The target is an Amphi-Trp domain-containing protein from Thermococcaceae. Its binding site is a set of lysine-rich strands and their neighboring loops, one of which carries a proline beside a phenylalanine.

Target sequence: MLRMGCGKKAREEVTPEVREKVKELLSRAELVERGGKVVVFVDGKKVGKLKFMAPVDELEVESVWRGPFGTKVELSWRGRFAGSLLLREGL

The binder is a 117-residue nanobody that starts as: QLQLVESGGGLVQAGGSLRLSCTASGSTDLMGWFRQGPGKEREFVAYIWWEDGIIYYADSVKGRFTISRDNAKNTLYLQMNSLKSEDTAVYYCAALPDWSTSDYVVWGKGTRVTVSS

All structures and outcomes here come from comparing computer predictions, and none is measured. Residues are numbered sequentially along each chain, without an antibody numbering scheme. Each trial edits the parent sequence, meaning the best design so far.

Once Ile54→Ser/Asp103→Asn is made, the binder is predicted to grip the target more tightly than the starting design does. Ser54 keeps isoleucine's contact with target Lys46 but gives up Phe41. Asp103 only grazes the target, whereas Asn103 hydrogen-bonds to its Lys9 and Lys72 and rests against Trp65. These new bonds may explain the gain, though neither edit is tested alone. Both carry forward.

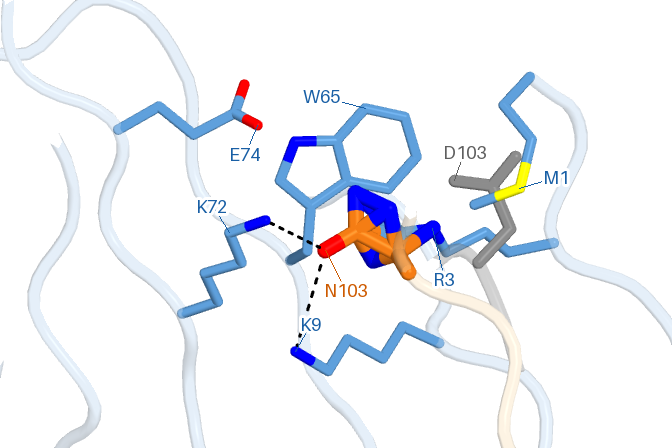
Asp103→Asn, with the old side chain in gray, the new one in orange, and target residues including Lys9, Trp65 and Lys72 in blue. Only one of the repeated predictions is pictured each time, with dashes for its possible hydrogen bonds; a bond that most other predictions lack is treated as absent in the text.

In the Gly32→Thr/Trp49→His variant, the modelled bond with the target is far weaker than in the parent sequence, and no reliable complex emerges. The parent's Trp49 lies against target Lys46, Gly48 and Leu86, while its Gly32 brushes target Phe69. Histidine may cover too little surface, or threonine may crowd the loop.

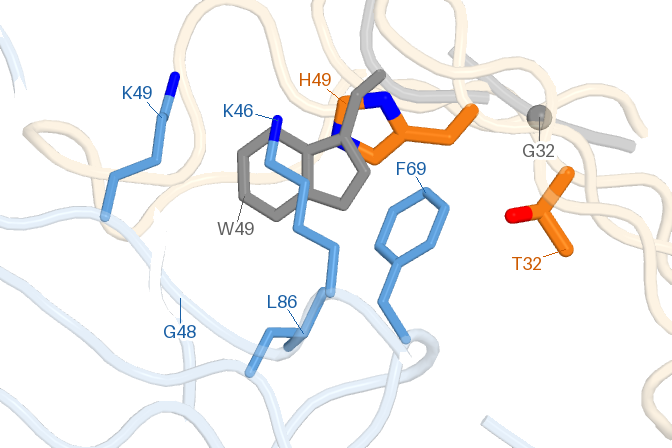
Trp49→His and Gly32→Thr near target Lys46, Gly48, Phe69 and Leu86.

Predicted binding strength for Ile55→Thr/Leu96→Arg is higher than for the parent sequence. Position 55 goes from no steady contact to a light touch on target Lys45. Arg96 keeps leucine's packing against target Phe69 but brings positive charge near Lys9 and Lys72, so the contacts don't readily explain the gain. Both edits are kept.

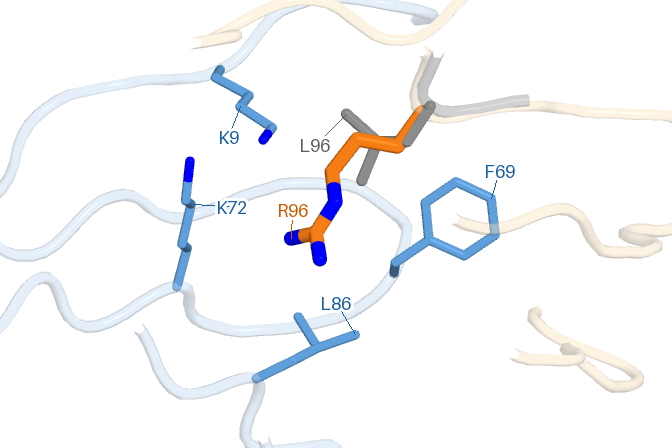
Leu96→Arg among target Lys9, Phe69, Lys72 and Leu86.

Asp52→Lys/Ser54→Gln is expected to make the binder far less potent than the parent sequence, with no trustworthy placement on the target. In the parent, Asp52 forms a salt bridge with target Lys46, which Ser54 also touches. Reversing the charge plausibly turns attraction into repulsion, although the longer glutamine could contribute.

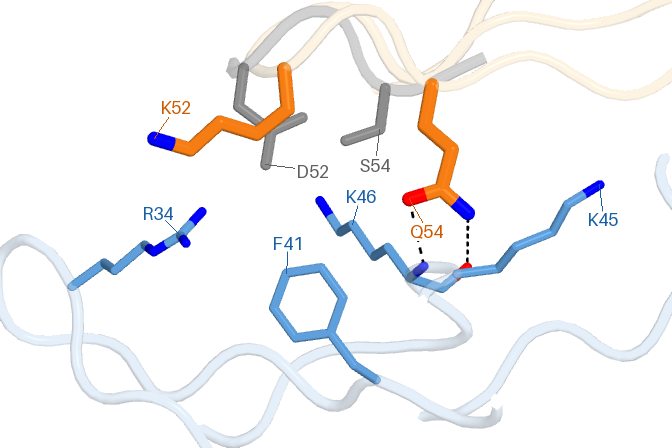
Asp52→Lys and Ser54→Gln beside target Arg34, Phe41, Lys45 and Lys46.

With Trp49→Gln/Ala95→Leu, the binder's computed grip is much looser than the parent's, and its position becomes uncertain. Glutamine lacks the broad ring that Trp49 spreads across target Lys46, Val47, Gly48 and Leu86. Ala95 only skims target Phe69, and there may be no room for leucine.

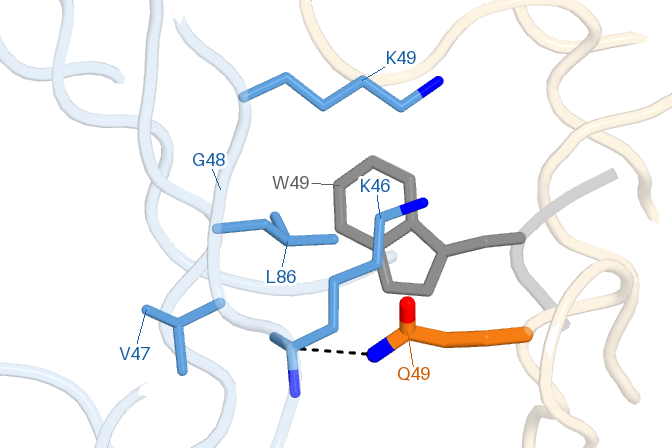
Trp49→Gln with target Lys46 through Lys49 and Leu86.

In the Gly32→Glu/Ser102→Gly variant, predicted binding is far weaker than in the parent sequence, with no dependable structure to inspect. Glutamate would add bulk and charge near the target's nonpolar Phe69. Ser102 has a backbone hydrogen bond with target Lys72, and glycine might make that stretch of binder too flexible.

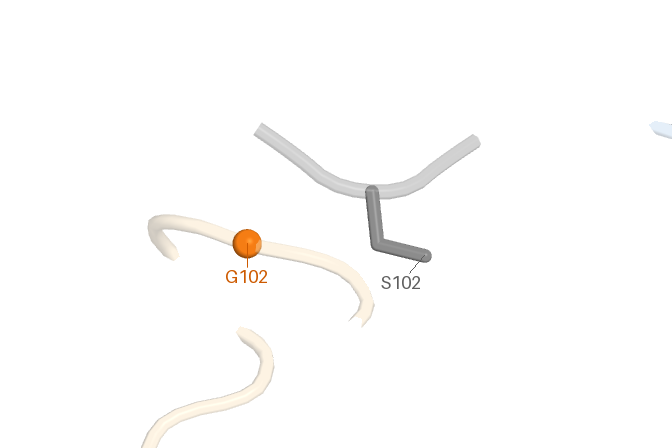
Ser102→Gly, with no target residue close enough to draw.

Computed binding strength for Arg96→Thr/Tyr104→Gly is about level with the parent sequence, which stays in place. Threonine removes the charge near target Lys9 and Lys72, but both it and binder Val105 lose their packing against target Phe69. Those effects may cancel. Position 104 makes no lasting contact either way.

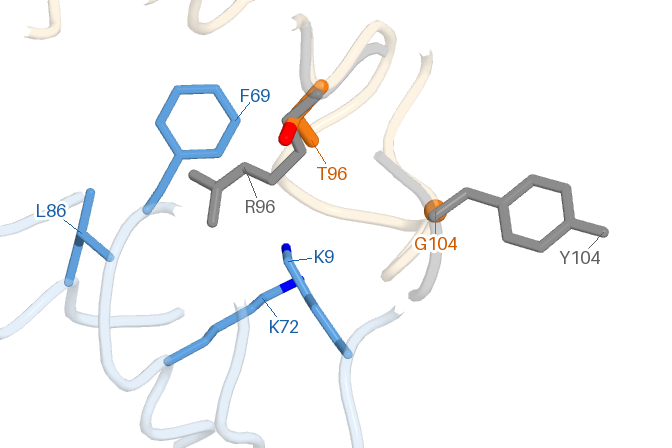
Arg96→Thr and Tyr104→Gly with target Lys9, Phe69, Lys72 and Leu86.

Asp29→Ser/Gly32→Asn is predicted to leave the binder much less potent than the parent sequence, without a convincing bound structure. Serine cannot replace Asp29's salt bridge to target Lys49. A side chain at binder position 32 again accompanies a large loss, suggesting that target Phe69 needs the space glycine leaves.

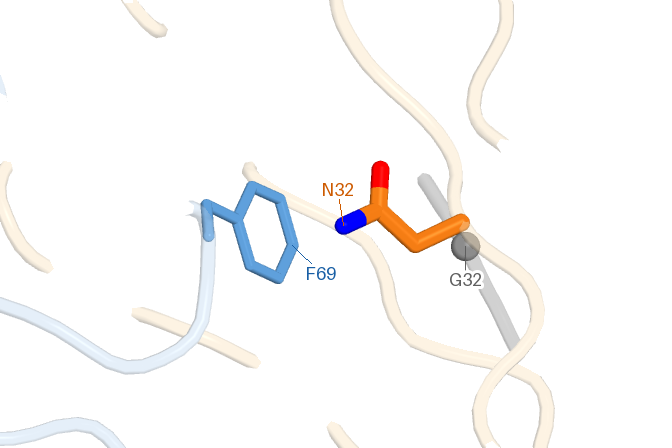
Gly32→Asn next to target Phe69.

Once Leu30→Arg/Ser102→Thr is made, the binder is expected to hold on far more loosely than the parent does, and it cannot be placed reliably. Leu30 nestles against target Phe69 and Leu86, a greasy patch that probably suits arginine poorly. Branched threonine could also disturb the backbone bond to target Lys72.

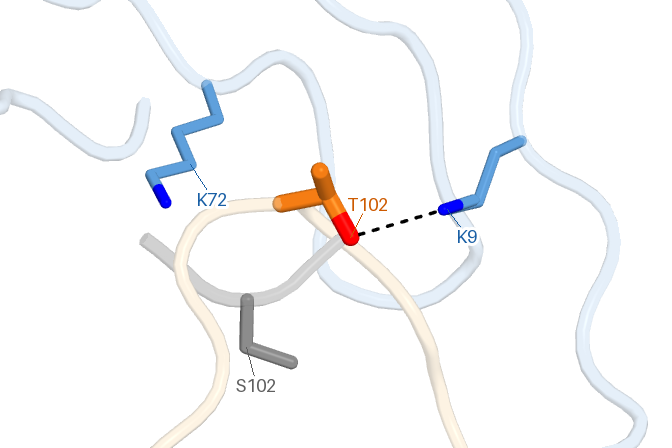
Ser102→Thr near target Lys9 and Lys72.

In the Ser54→Trp/Val105→Asn variant, the computed bond is much weaker than in the parent sequence, and the arrangement of the complex is unclear. Tryptophan may be too large where serine meets target Lys46. Asparagine, meanwhile, puts a polar group where valine makes hydrophobic contact with target Pro68 and Phe69.

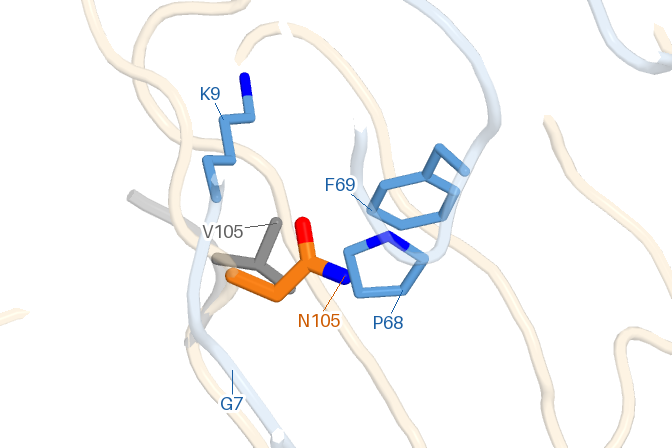
Val105→Asn, laid onto the earlier design's pose, with target Gly7, Lys9, Pro68 and Phe69.

Modelled binding strength for Ser100→Tyr/Ser102→Trp roughly matches the parent sequence, so neither edit is kept. Tyr100 retains serine's contact with target Phe81 and adds Lys51. Trp102 loses the backbone bond to target Lys72 and merely grazes Arg3, perhaps offsetting the extra packing.

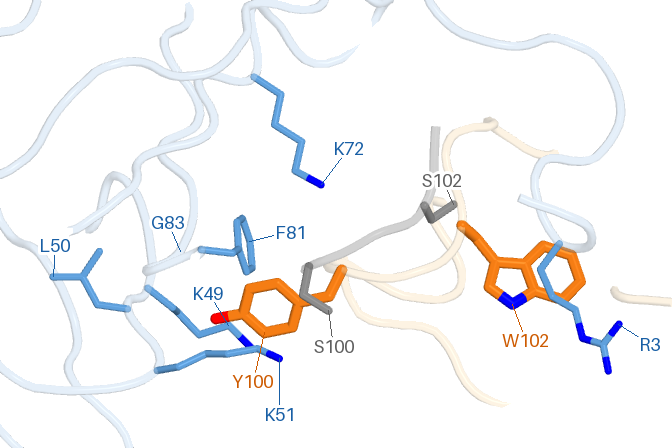
Ser100→Tyr and Ser102→Trp with target Arg3, Lys51, Lys72 and Phe81.

Asp29→Ile/Ser100→Arg is predicted to render the binder less potent than the parent sequence. Ile29 forfeits the salt bridge to target Lys49, and Arg100 trades packing on target Phe81 for faint contact with Lys72 and Glu74. The binder shifts, and its Leu30 leaves target Phe69. Added net positive charge may be unwelcome among these lysines.

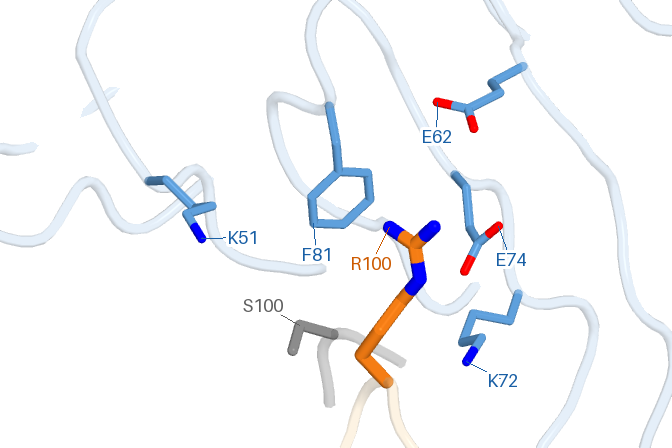
Ser100→Arg near target Lys51, Lys72, Glu74 and Phe81.

After Arg96→Ile/Ser100→Val, the modelled grip is about as tight as that of the parent sequence, which is retained. Ile96 keeps target Phe69 and adds Cys6, while Val100 keeps target Phe81 and adds Lys49 and Lys51. The binder moves in what looks like an even trade: its Trp99 gains a hydrogen bond to target Ser84, but its Glu51 loses a salt bridge to target Lys49.

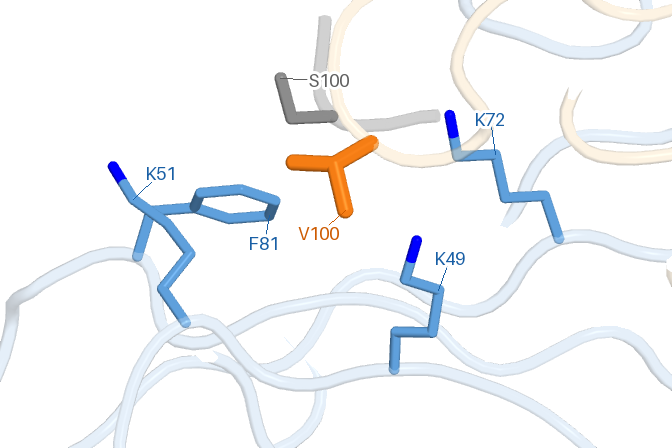
Ser100→Val among target Lys49, Lys51, Lys72 and Phe81.

In the Trp49→Val/Ser100→Tyr variant, the predicted bond is far weaker than in the parent sequence. Val49 holds none of tryptophan's contacts, the binder repositions, and Tyr100 meets target Lys49 instead of Phe81. Since Tyr100 is tolerated in another pairing, the missing tryptophan is the likelier cause.

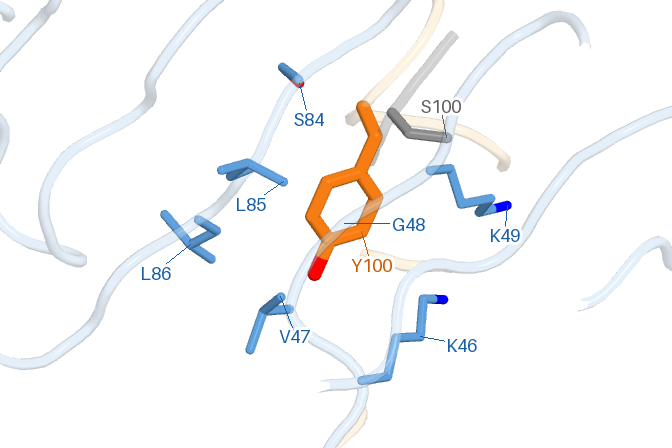
Ser100→Tyr, with the old binder laid onto the new pose, alongside target Lys46 through Lys49 and Ser84 through Leu86.

Expected binding strength for Ser100→Lys/Val105→Phe is about level with the parent sequence, which again stays. Lys100 touches target Phe81 as serine does. Phe105 keeps target Pro68 but exchanges Phe69 for Gly7, Lys8 and Lys9, with a backbone hydrogen bond to Gly7. The wider reach brings no evident benefit.

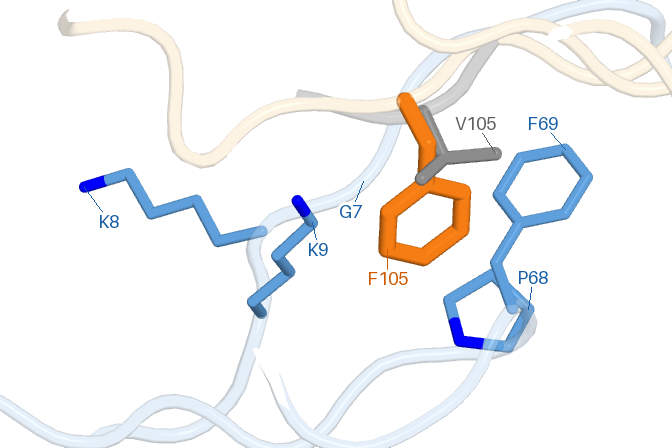
Val105→Phe with target Gly7 through Lys9, Pro68 and Phe69.

Tyr56→Gln/Ser102→Tyr is predicted to make the binder more potent than the parent sequence. Position 56 moves from target Arg88 to Lys45. Tyr102 preserves the backbone bond to target Lys72 and adds aromatic packing against Trp65. Binder Trp49, Thr101 and Asn103 also gain hydrogen bonds involving backbone atoms, suggesting a snugger fit overall. Both edits carry forward.

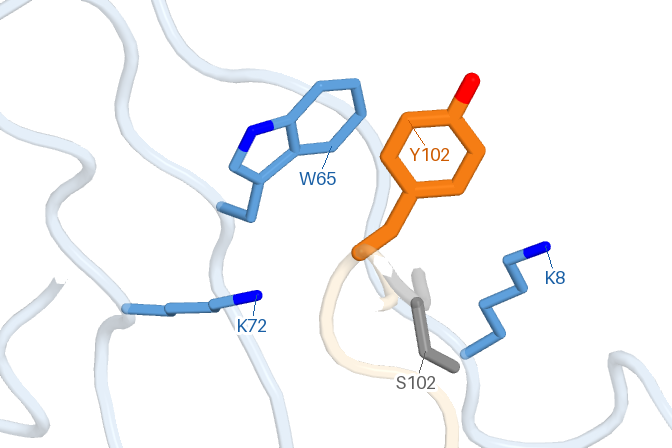
Ser102→Tyr beside target Lys8, Trp65 and Lys72.

Once Gln56→Tyr/Arg96→Thr is made, the computed grip is looser than the parent's. Tyr56 returns from target Lys45 to Arg88, while position 96 touches the target only lightly before and after. The binder shifts, and although its Trp99 gains contacts, its Asp29 loses the salt bridge to target Lys49 and its Trp49 loses the hydrogen bond to target Lys46. Thr96 is tolerated earlier, which points tentatively to position 56.

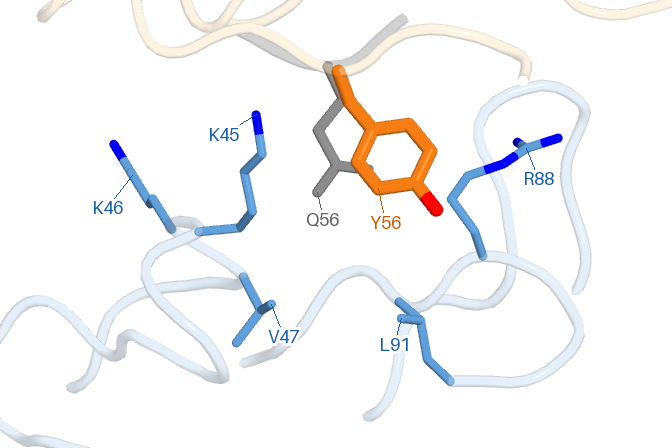
Gln56→Tyr near target Lys45, Lys46, Val47 and Arg88.

The best design overall carries Ile54→Ser/Ile55→Thr/Tyr56→Gln/Leu96→Arg/Ser102→Tyr/Asp103→Asn and is predicted to bind far better than the start.

Final sequence: QLQLVESGGGLVQAGGSLRLSCTASGSTDLMGWFRQGPGKEREFVAYIWWEDGSTQYADSVKGRFTISRDNAKNTLYLQMNSLKSEDTAVYYCAARPDWSTYNYVVWGKGTRVTVSS

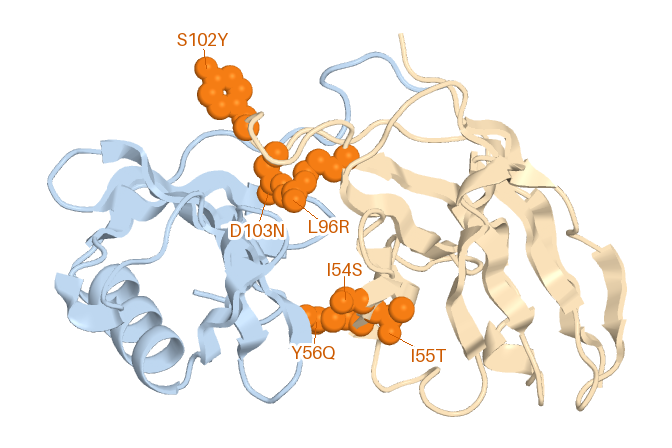
The whole final complex, with the target in pale blue, the binder in pale orange and the side chains that differ from the start as orange spheres.

The predictions favor a binder that cups the target's Pro68 and Phe69 in nonpolar and aromatic side chains, supplied here by Leu30, Phe34, Tyr47, Ala94, Val105 and Trp107, with Gly32 apparently leaving room. Along the strands, they favor a broad tryptophan at binder position 49 and acids at 29, 51 and 52 to pair with the target's lysines. The binder loop from Trp99 to Asn103 adds hydrogen bonds around target Lys72 and Trp65. The preferred combinations put Asn103 with a small Ser54, Thr55 with Arg96, and Tyr102 with Gln56, though positions 96 and 100 accept varied side chains.

Because the edits come in pairs, individual blame remains an inference. Still, the predictions argue against replacing the binder's Trp49, giving position 32 a side chain, removing its acids at 29 and 52, or putting charged or polar groups at 30 and 105, where it meets the target's hydrophobic loop.